The target is a STAS domain-containing protein from Rhodobacterales, and the sequence used here may be just one domain of it.

Target sequence: MRIAKMTTETQKHTLDLPNAFADLDPLVAFLNASRDKAVEVDCSKVAVMPSRCLQLLLGAEQQWRSEGLGFSVTNVNEGCRKSLTLLGLEPNRFEDEETV

The binder is a nanobody of 124 residues, starting from: QVQLQESGGGLVQAGDSLRLSCAASGRTSSIYYMGWFRQAPGKEREFVAGIYPSDGLTHYADFVKGRFTISRDNVKNTVYLQMNSLKPEDTAVYYCAATTSKNFELIPESFAYWGQGTQVTVSS

Predicted starting complex, target first:
Amino acid sequence: MRIAKMTTETQKHTLDLPNAFADLDPLVAFLNASRDKAVEVDCSKVAVMPSRCLQLLLGAEQQWRSEGLGFSVTNVNEGCRKSLTLLGLEPNRFEDEETV
Amino acid sequence: QVQLQESGGGLVQAGDSLRLSCAASGRTSSIYYMGWFRQAPGKEREFVAGIYPSDGLTHYADFVKGRFTISRDNVKNTVYLQMNSLKPEDTAVYYCAATTSKNFELIPESFAYWGQGTQVTVSS
């Protein structure tokens, strides 16, 4: 019997949202394929964060937390922070608290 | 930084209970997830139980089978592991561990902060 490798690898998806109408199917497919693994969603290419994308990310975060898996949203830029604020959330909602 | 200090270990008989404590100090507000690992002689550290301090959501290893309960006291920045119905195979050094990162798995490599460990010995 082959024992699975203990080396874990966070699955990473770069979210490409050039405008509010961008297709979210690639994000959904990524999340479905990564359900048993820690996830990182890279927002470096997000120009505007639509509310439905934010809702998807928040729901996924809760699902991953319930399964004891890491879920992070990284490279949050000023456009994404503006969208979070406009939707009533803290602009640092997805950032780690570690500073030093 | 974050510092962790375990207490409550000792020598007990099979069937007994123990309560372990892990007091956190330093930048405790940065702690995202906190829990317990254990290491028996000659074995690798394995996850026992963990908790999100923010809302108290918990996870347990399968071998716990309801015998252990993790809880928190956010005023004291302390996490507890209540261990009931102890068995000789629970003998190990128990380590408190914490991460400040949302990107983690329930394996030792994901945790940046560790206590020094407290010995739990269960004799038959």

The site brings together the target's N-terminal segment, the helix end and strand from R65 to S72, and the tail from R93 onward. The nanobody meets it mainly through its CDR2 and CDR3 loops. Both chains are numbered sequentially, without an antibody numbering scheme. All structures and binding outcomes here are computed, not measured.

## Positions 29 and 101

What happens with S to G at position 29 and S to N at position 101? The mutant underperforms in silico. These CDR1 and CDR3 serines only graze target E97 and D96, yet no reliable binding pose remains. The contacts don't explain why.

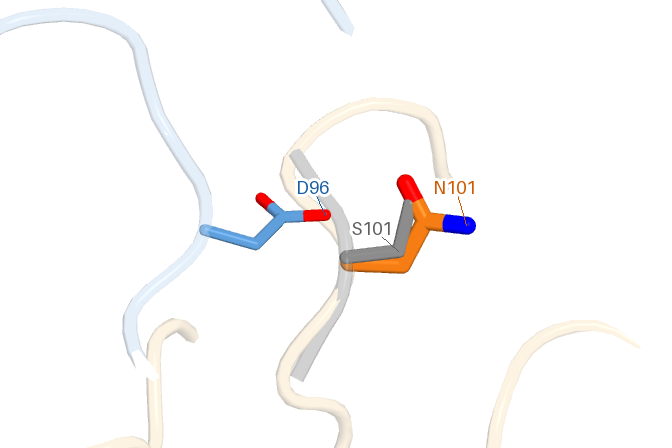
S to N at position 101 near target D96, with the old side chain gray, the new one orange and the target blue. Only one of the repeated predictions is pictured each time, with dashes for its possible hydrogen bonds; the text goes by what most predictions agree on, which may be fewer bonds.

## Positions 32 and 100

How about Y to K at position 32 with T to G at position 100? The calculation disfavors the pair and finds no convincing pose. Binder T100 had hydrogen-bonded to target E98, which a glycine has no side chain to do. The lysine also puts positive charge near target R65, so either mutation could be responsible.

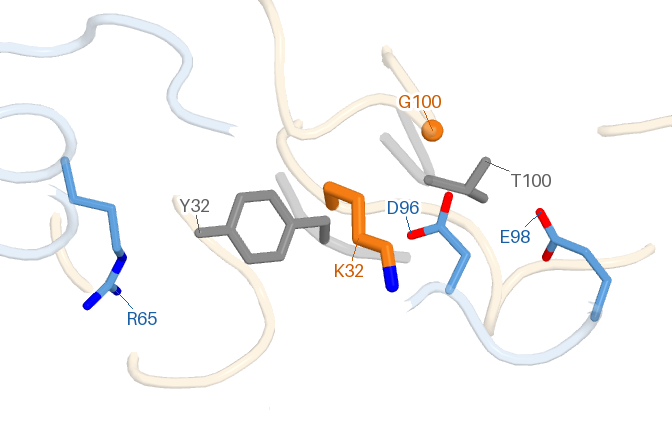
Y to K at position 32 and T to G at position 100, with target R65, D96 and E98.

## Position 103

Does N to T at position 103 help? It underperforms in silico. The CDR3 asparagine had packed against and hydrogen-bonded to target T10; with threonine, the complex cannot be placed reliably.

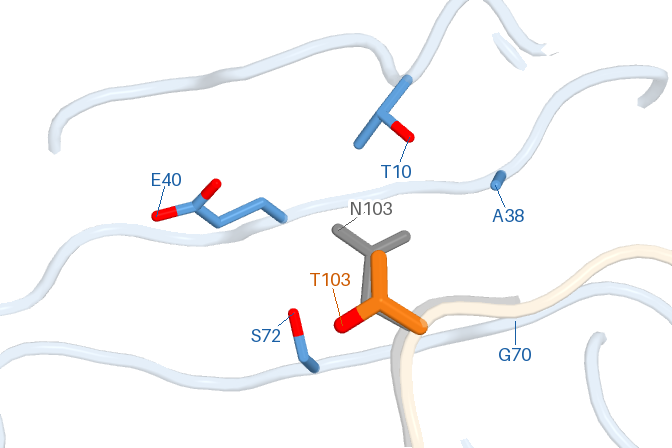
N to T at position 103, with target T10, G70 and S72.

## Positions 100 and 105

What about T to S at position 100 and E to S at position 105? The calculation is indifferent, so the parent sequence stays. Binder position 100 loses its bond to target E98, and 105 stops packing on target T8 and A38. Neither interaction appears essential.

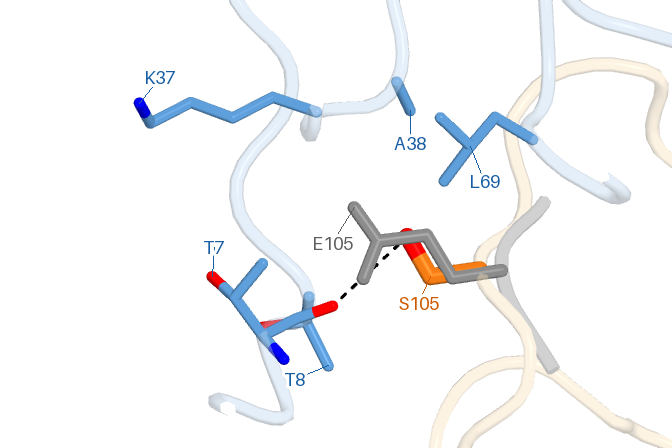
E to S at position 105, with target T7, T8 and A38.

## Serine at 103

And N to S at position 103? It draws level in silico and is not kept. Serine gives up the bond to target T10 and just brushes S72. That suggests threonine's problem was its branched shape rather than the missing bond.

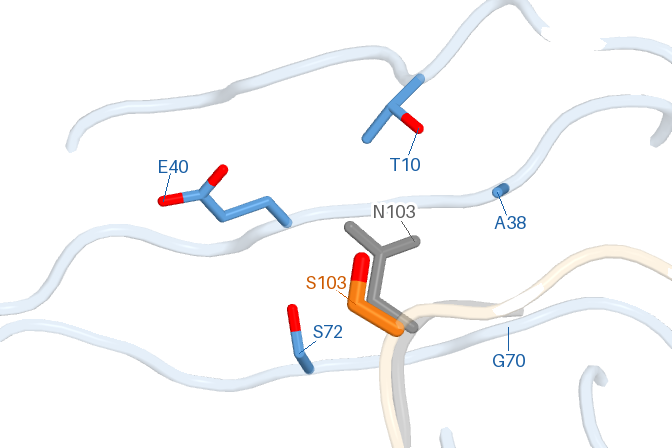
N to S at position 103, with target T10, G70 and S72.

## Position 102

How does K to S at position 102 fare? It is disfavored by the calculation, with no dependable pose. The CDR3 lysine lies near the like charge of target R93, but it also hydrogen-bonds to R93's backbone, while its own backbone binds target F71 and D96. This network probably outweighs the repulsion.

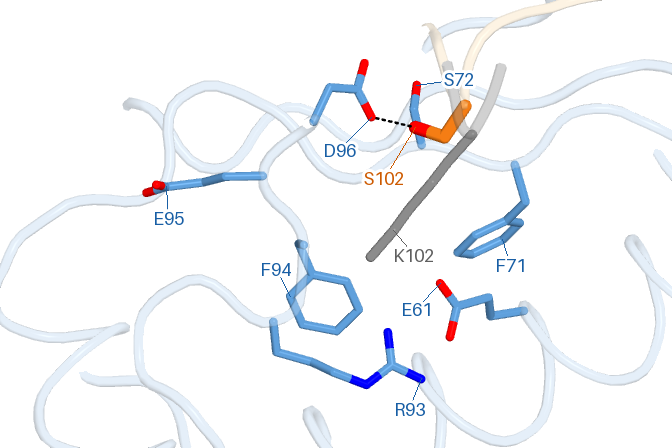
K to S at position 102, with target F71, R93 and D96.

## Positions 105 and 108

What do E to H at position 105 and P to A at position 108 bring? The mutant outperforms by a wide margin in silico and becomes the parent sequence. Where glutamate only packed, histidine lies along target T7, T8 and E9, hydrogen-bonding to the backbone of T8 and E9 and to T10. A ring that can donate and accept hydrogen bonds plausibly suits this strand better than an acid beside E9. Binder F47 also gains target M6. Position 108 makes no lasting contact, but removing its proline could help the loop settle.

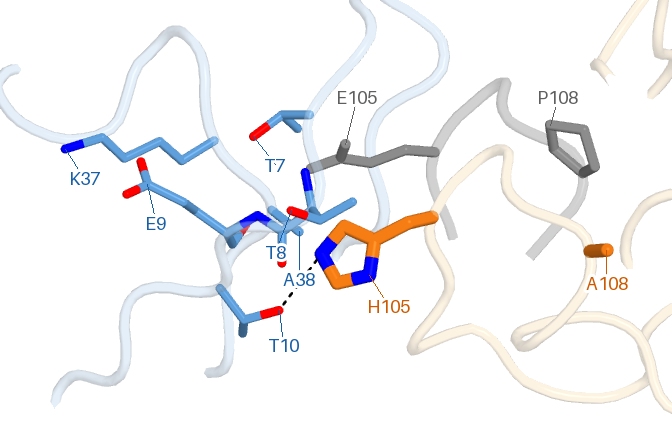
E to H at position 105 and P to A at position 108, with target T7 through T10.

## Positions 105 and 106

What follows from H to G at position 105 and L to F at position 106? The calculation strongly disfavors it, and no credible pose emerges. Glycine removes the ring that lay along the target strand, while phenylalanine may crowd the spot where leucine met target M6.

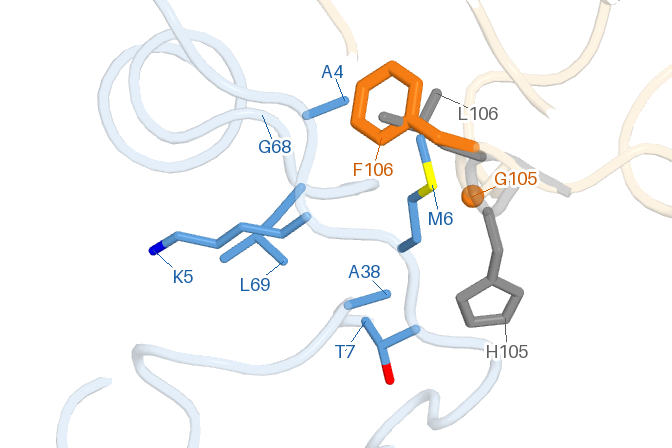
H to G at position 105 and L to F at position 106, with target M6, T7 and G68.

## Positions 104 and 105

How do F to W at position 104 and H to N at position 105 compare? They underperform in silico. Tryptophan packs on target G68 and G70 but loses phenylalanine's backbone pairing with G70. Asparagine keeps the bond to target T10 but not those to T8 and E9. Both losses suggest that backbone hydrogen bonds matter here.

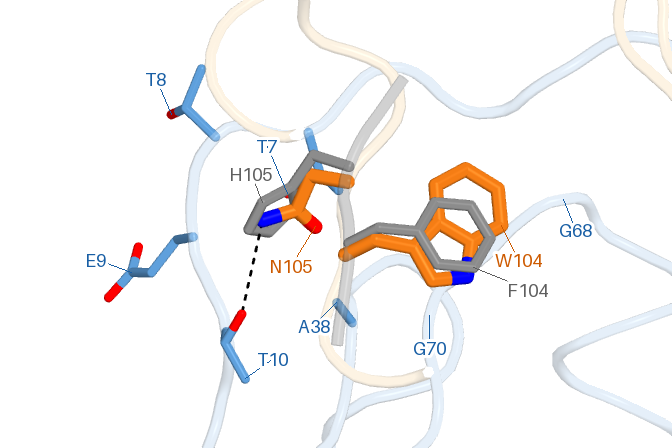
F to W at position 104 and H to N at position 105, with target T7 through T10, G68 and G70.

## Positions 27 and 106

What about R to Y at position 27 with L to S at position 106? The mutant underperforms badly in silico. The CDR1 arginine had bonded to the backbone of target E98 and lain against the end of that acidic tail, which tyrosine hardly reaches. Serine loses leucine's hydrophobic contact with target M6, and binder F47 loses M6 too. Either mutation could account for the drop.

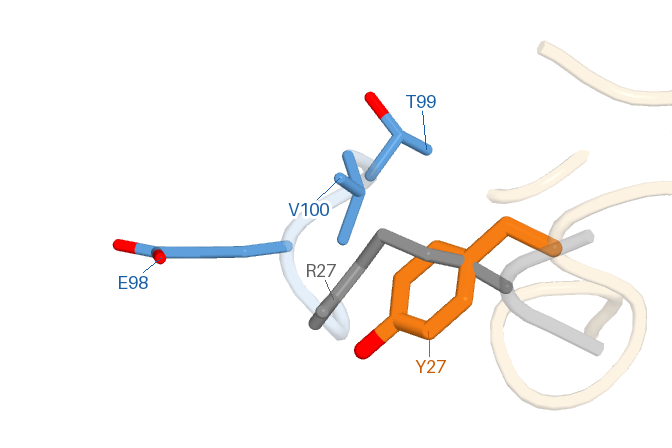
R to Y at position 27, with target E98, T99 and V100.

## Position 52

Is Y to V at position 52 an improvement? It is heavily disfavored by the calculation. Valine still touches target R65 from CDR2, but binder Y32 loses its hydrogen bond to that arginine. An aromatic face probably supports the flat, charged end of R65 better than a short aliphatic group.

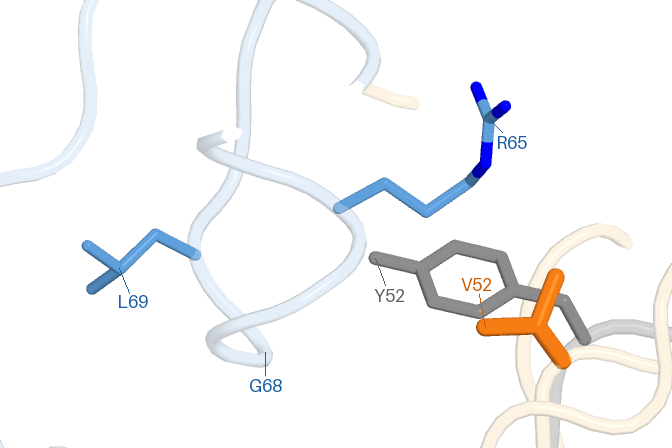
Y to V at position 52, with target R65, G68 and L69.

## Positions 58 and 59

What comes of T to S at position 58 and H to Q at position 59? The calculation favors the pair, and both enter the parent sequence. Position 58 only skims target R2 either way. Glutamine keeps histidine's bond to the backbone of target R65 but drops those to S66 and G68, while binder Y52 gains one to R65's backbone. The flexible amide may let CDR2 seat better, though neither mutation is tested alone.

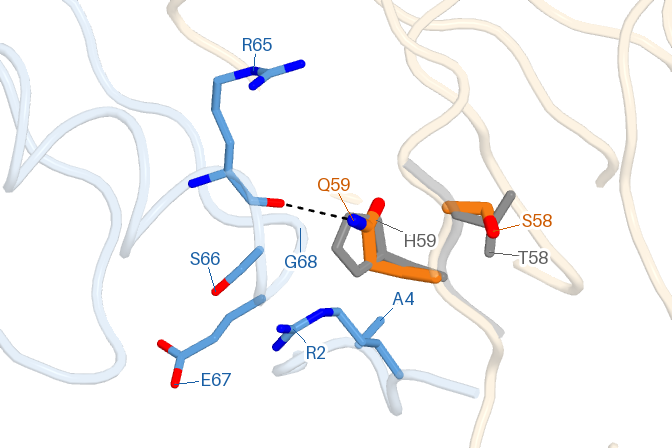
T to S at position 58 and H to Q at position 59, with target R2, A4 and R65 through G68.

## Proline at 103

What does N to P at position 103 do? It underperforms sharply in silico. Asparagine now makes little contact, but proline restricts the backbone. The pose shifts, and binder K102 loses its backbone pairing with target F71 and its bond to R93. Position 103 seems to matter mostly for loop shape.

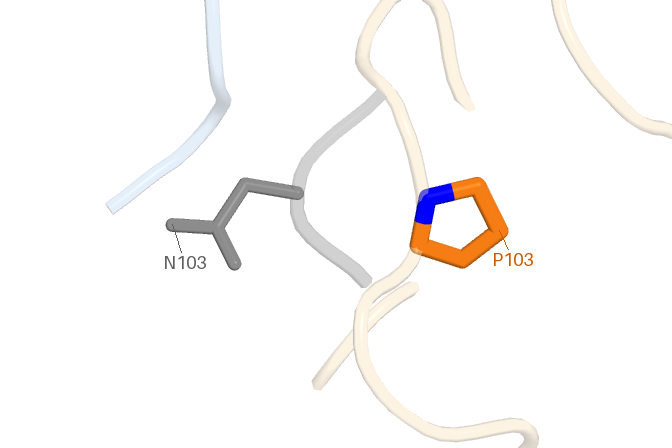
N to P at position 103, with the old binder overlaid on the new pose and no target residue near enough to draw.

## Positions 103 and 105

How about N to S at position 103 with H to Y at position 105? The calculation disfavors this mutant. Serine bonds to target T10, and tyrosine reaches target K37, A38 and L69, but binder F47 loses target A4 and M6. Since this serine was neutral earlier, the larger ring is the likelier cause.

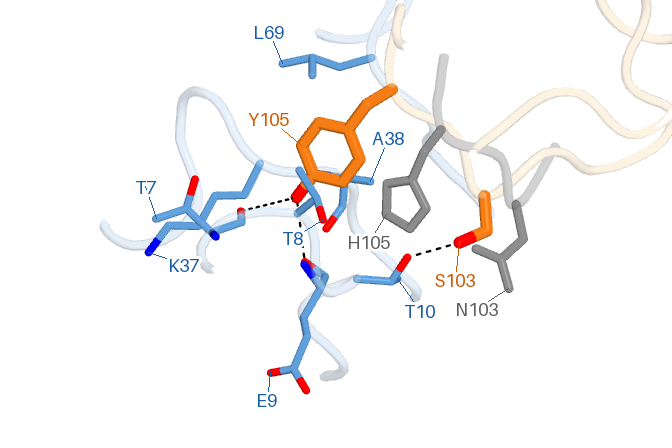
N to S at position 103 and H to Y at position 105, with target T7 through T10, K37, A38 and L69.

## Positions 59 and 105

What happens with Q to H at position 59 and H to G at position 105? The mutant underperforms greatly in silico. Histidine at 59 restores the backbone bonds to target S66 and G68, while glycine at 105 makes no lasting contact. Both mutants carrying this glycine fall steeply, which points toward the lost ring.

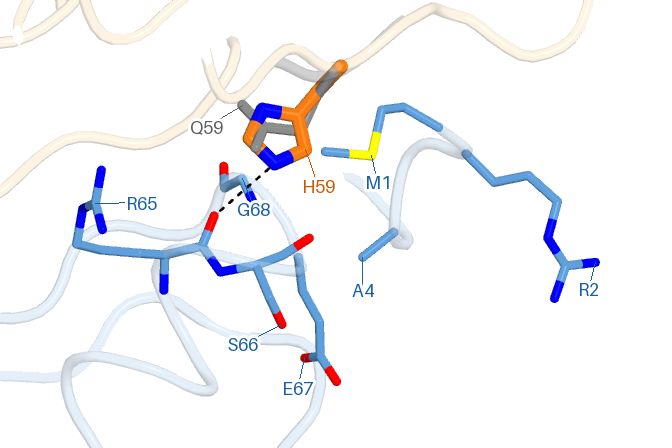
Q to H at position 59, with target A4 and R65 through G68.

## Positions 57 and 101

Do L to W at position 57 and S to V at position 101 pay off? The calculation strongly disfavors them. Tryptophan leaves target R65 for E67 and G68, and binder Y52 and Q59 lose their bonds to R65's backbone, suggesting crowding. Valine also sets a nonpolar group against target D96, a possible further cost.

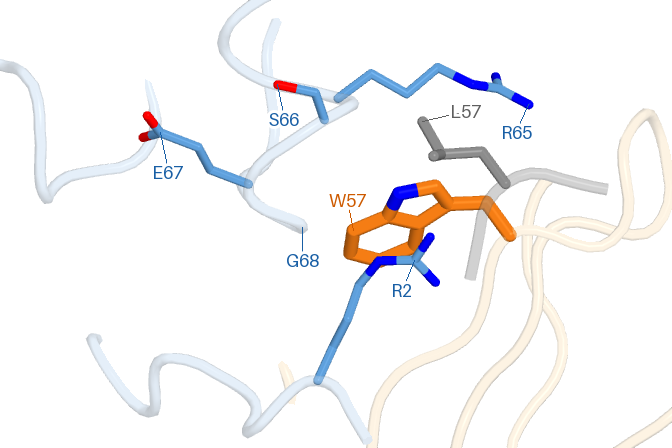
L to W at position 57, with target R2 and R65 through G68.

## Proline at 102

What about K to P at position 102? It underperforms severely in silico. The backbone pairing with target F71 survives, but contacts with R93, F94 and D96 go and the pose moves. As with serine, a short residue apparently cannot replace lysine's reach.

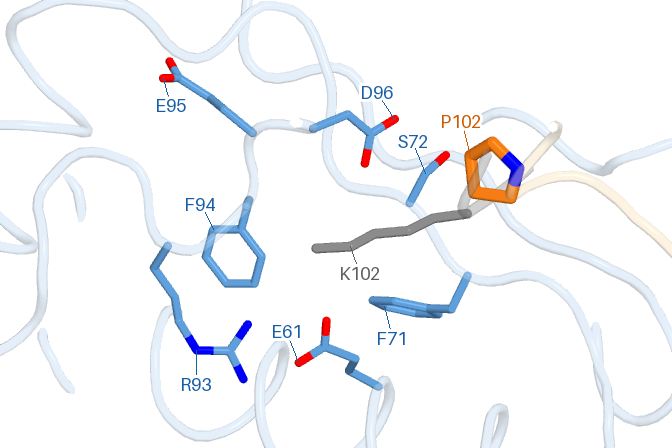
K to P at position 102, with target F71, R93, F94 and D96.

## Position 30

How does S to W at position 30 fare? It is favored by the calculation and joins the parent sequence. Serine touched only target E97, whereas tryptophan extends from CDR1 across E97 and E98, and binder T100 bonds to E98. The broad ring probably steadies the tail, offsetting binder F104's lost backbone bond to target G70.

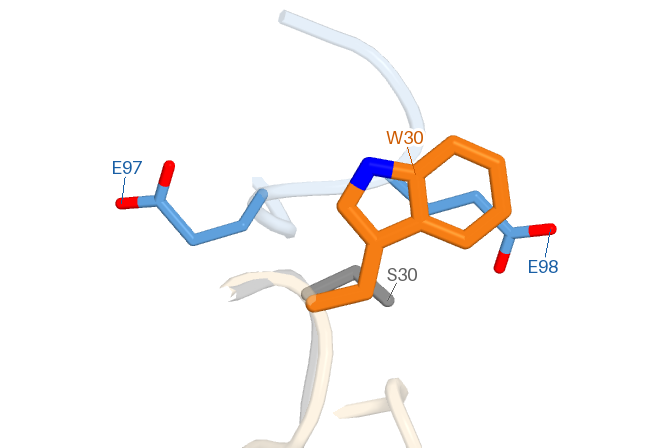
S to W at position 30, with target E97 and E98.

## Positions 57 and 106

What do L to E at position 57 and L to S at position 106 yield? The mutant underperforms markedly in silico. Despite the positive charges nearby, glutamate forms no salt bridge and gives up leucine's packing on target R2, R65 and S66. Serine bonds to the backbone of target G68 but loses M6. New polar contacts seem a poor trade for this packing.

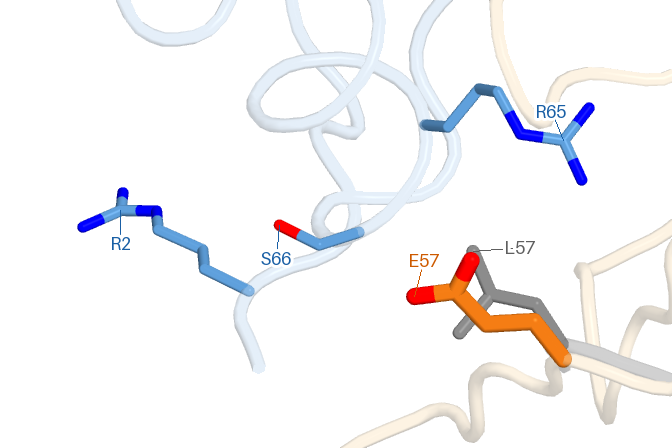
L to E at position 57, with target R2, R65 and S66.

## What this target wants

The best design carries W30, S58, Q59, H105 and A108. It far outperforms the start in silico, and its interface is predicted with confidence.

Final sequence: QVQLQESGGGLVQAGDSLRLSCAASGRTSWIYYMGWFRQAPGKEREFVAGIYPSDGLSQYADFVKGRFTISRDNVKNTVYLQMNSLKPEDTAVYYCAATTSKNFHLIAESFAYWGQGTQVTVSS

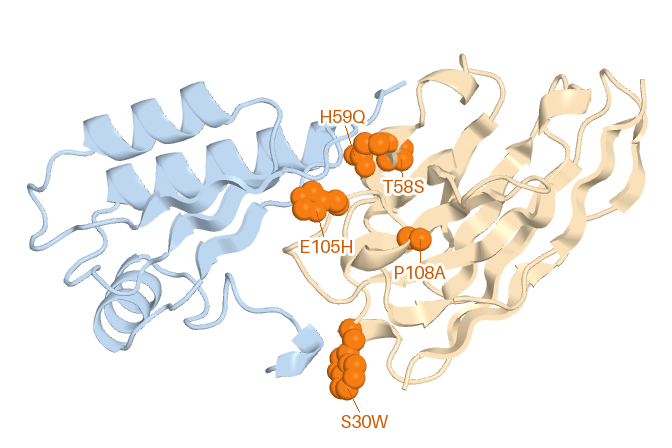
The final complex, with the target pale blue, the binder pale orange and side chains that differ from the start as orange spheres.

The predictions favor a binder that follows the target's exposed backbone. In CDR3, that means a long K102 reaching target R93 and H105 along target T7 to T10, with F104 over target G70. Around target R65, they favor aromatic Y52, the salt bridge from D55, and Q59 paired with S58. Binder L57 and L106 supply medium-sized hydrophobic packing, framework F47 and Y60 hold the target's N-terminal segment, and a large aromatic at binder position 30 covers the acidic tail.

The calculations argue against short residues at 102, proline or threonine at 103, and valine at 52. Mutants that replace H105, or make either leucine bulkier or polar, also lose ground, although each carries a second mutation.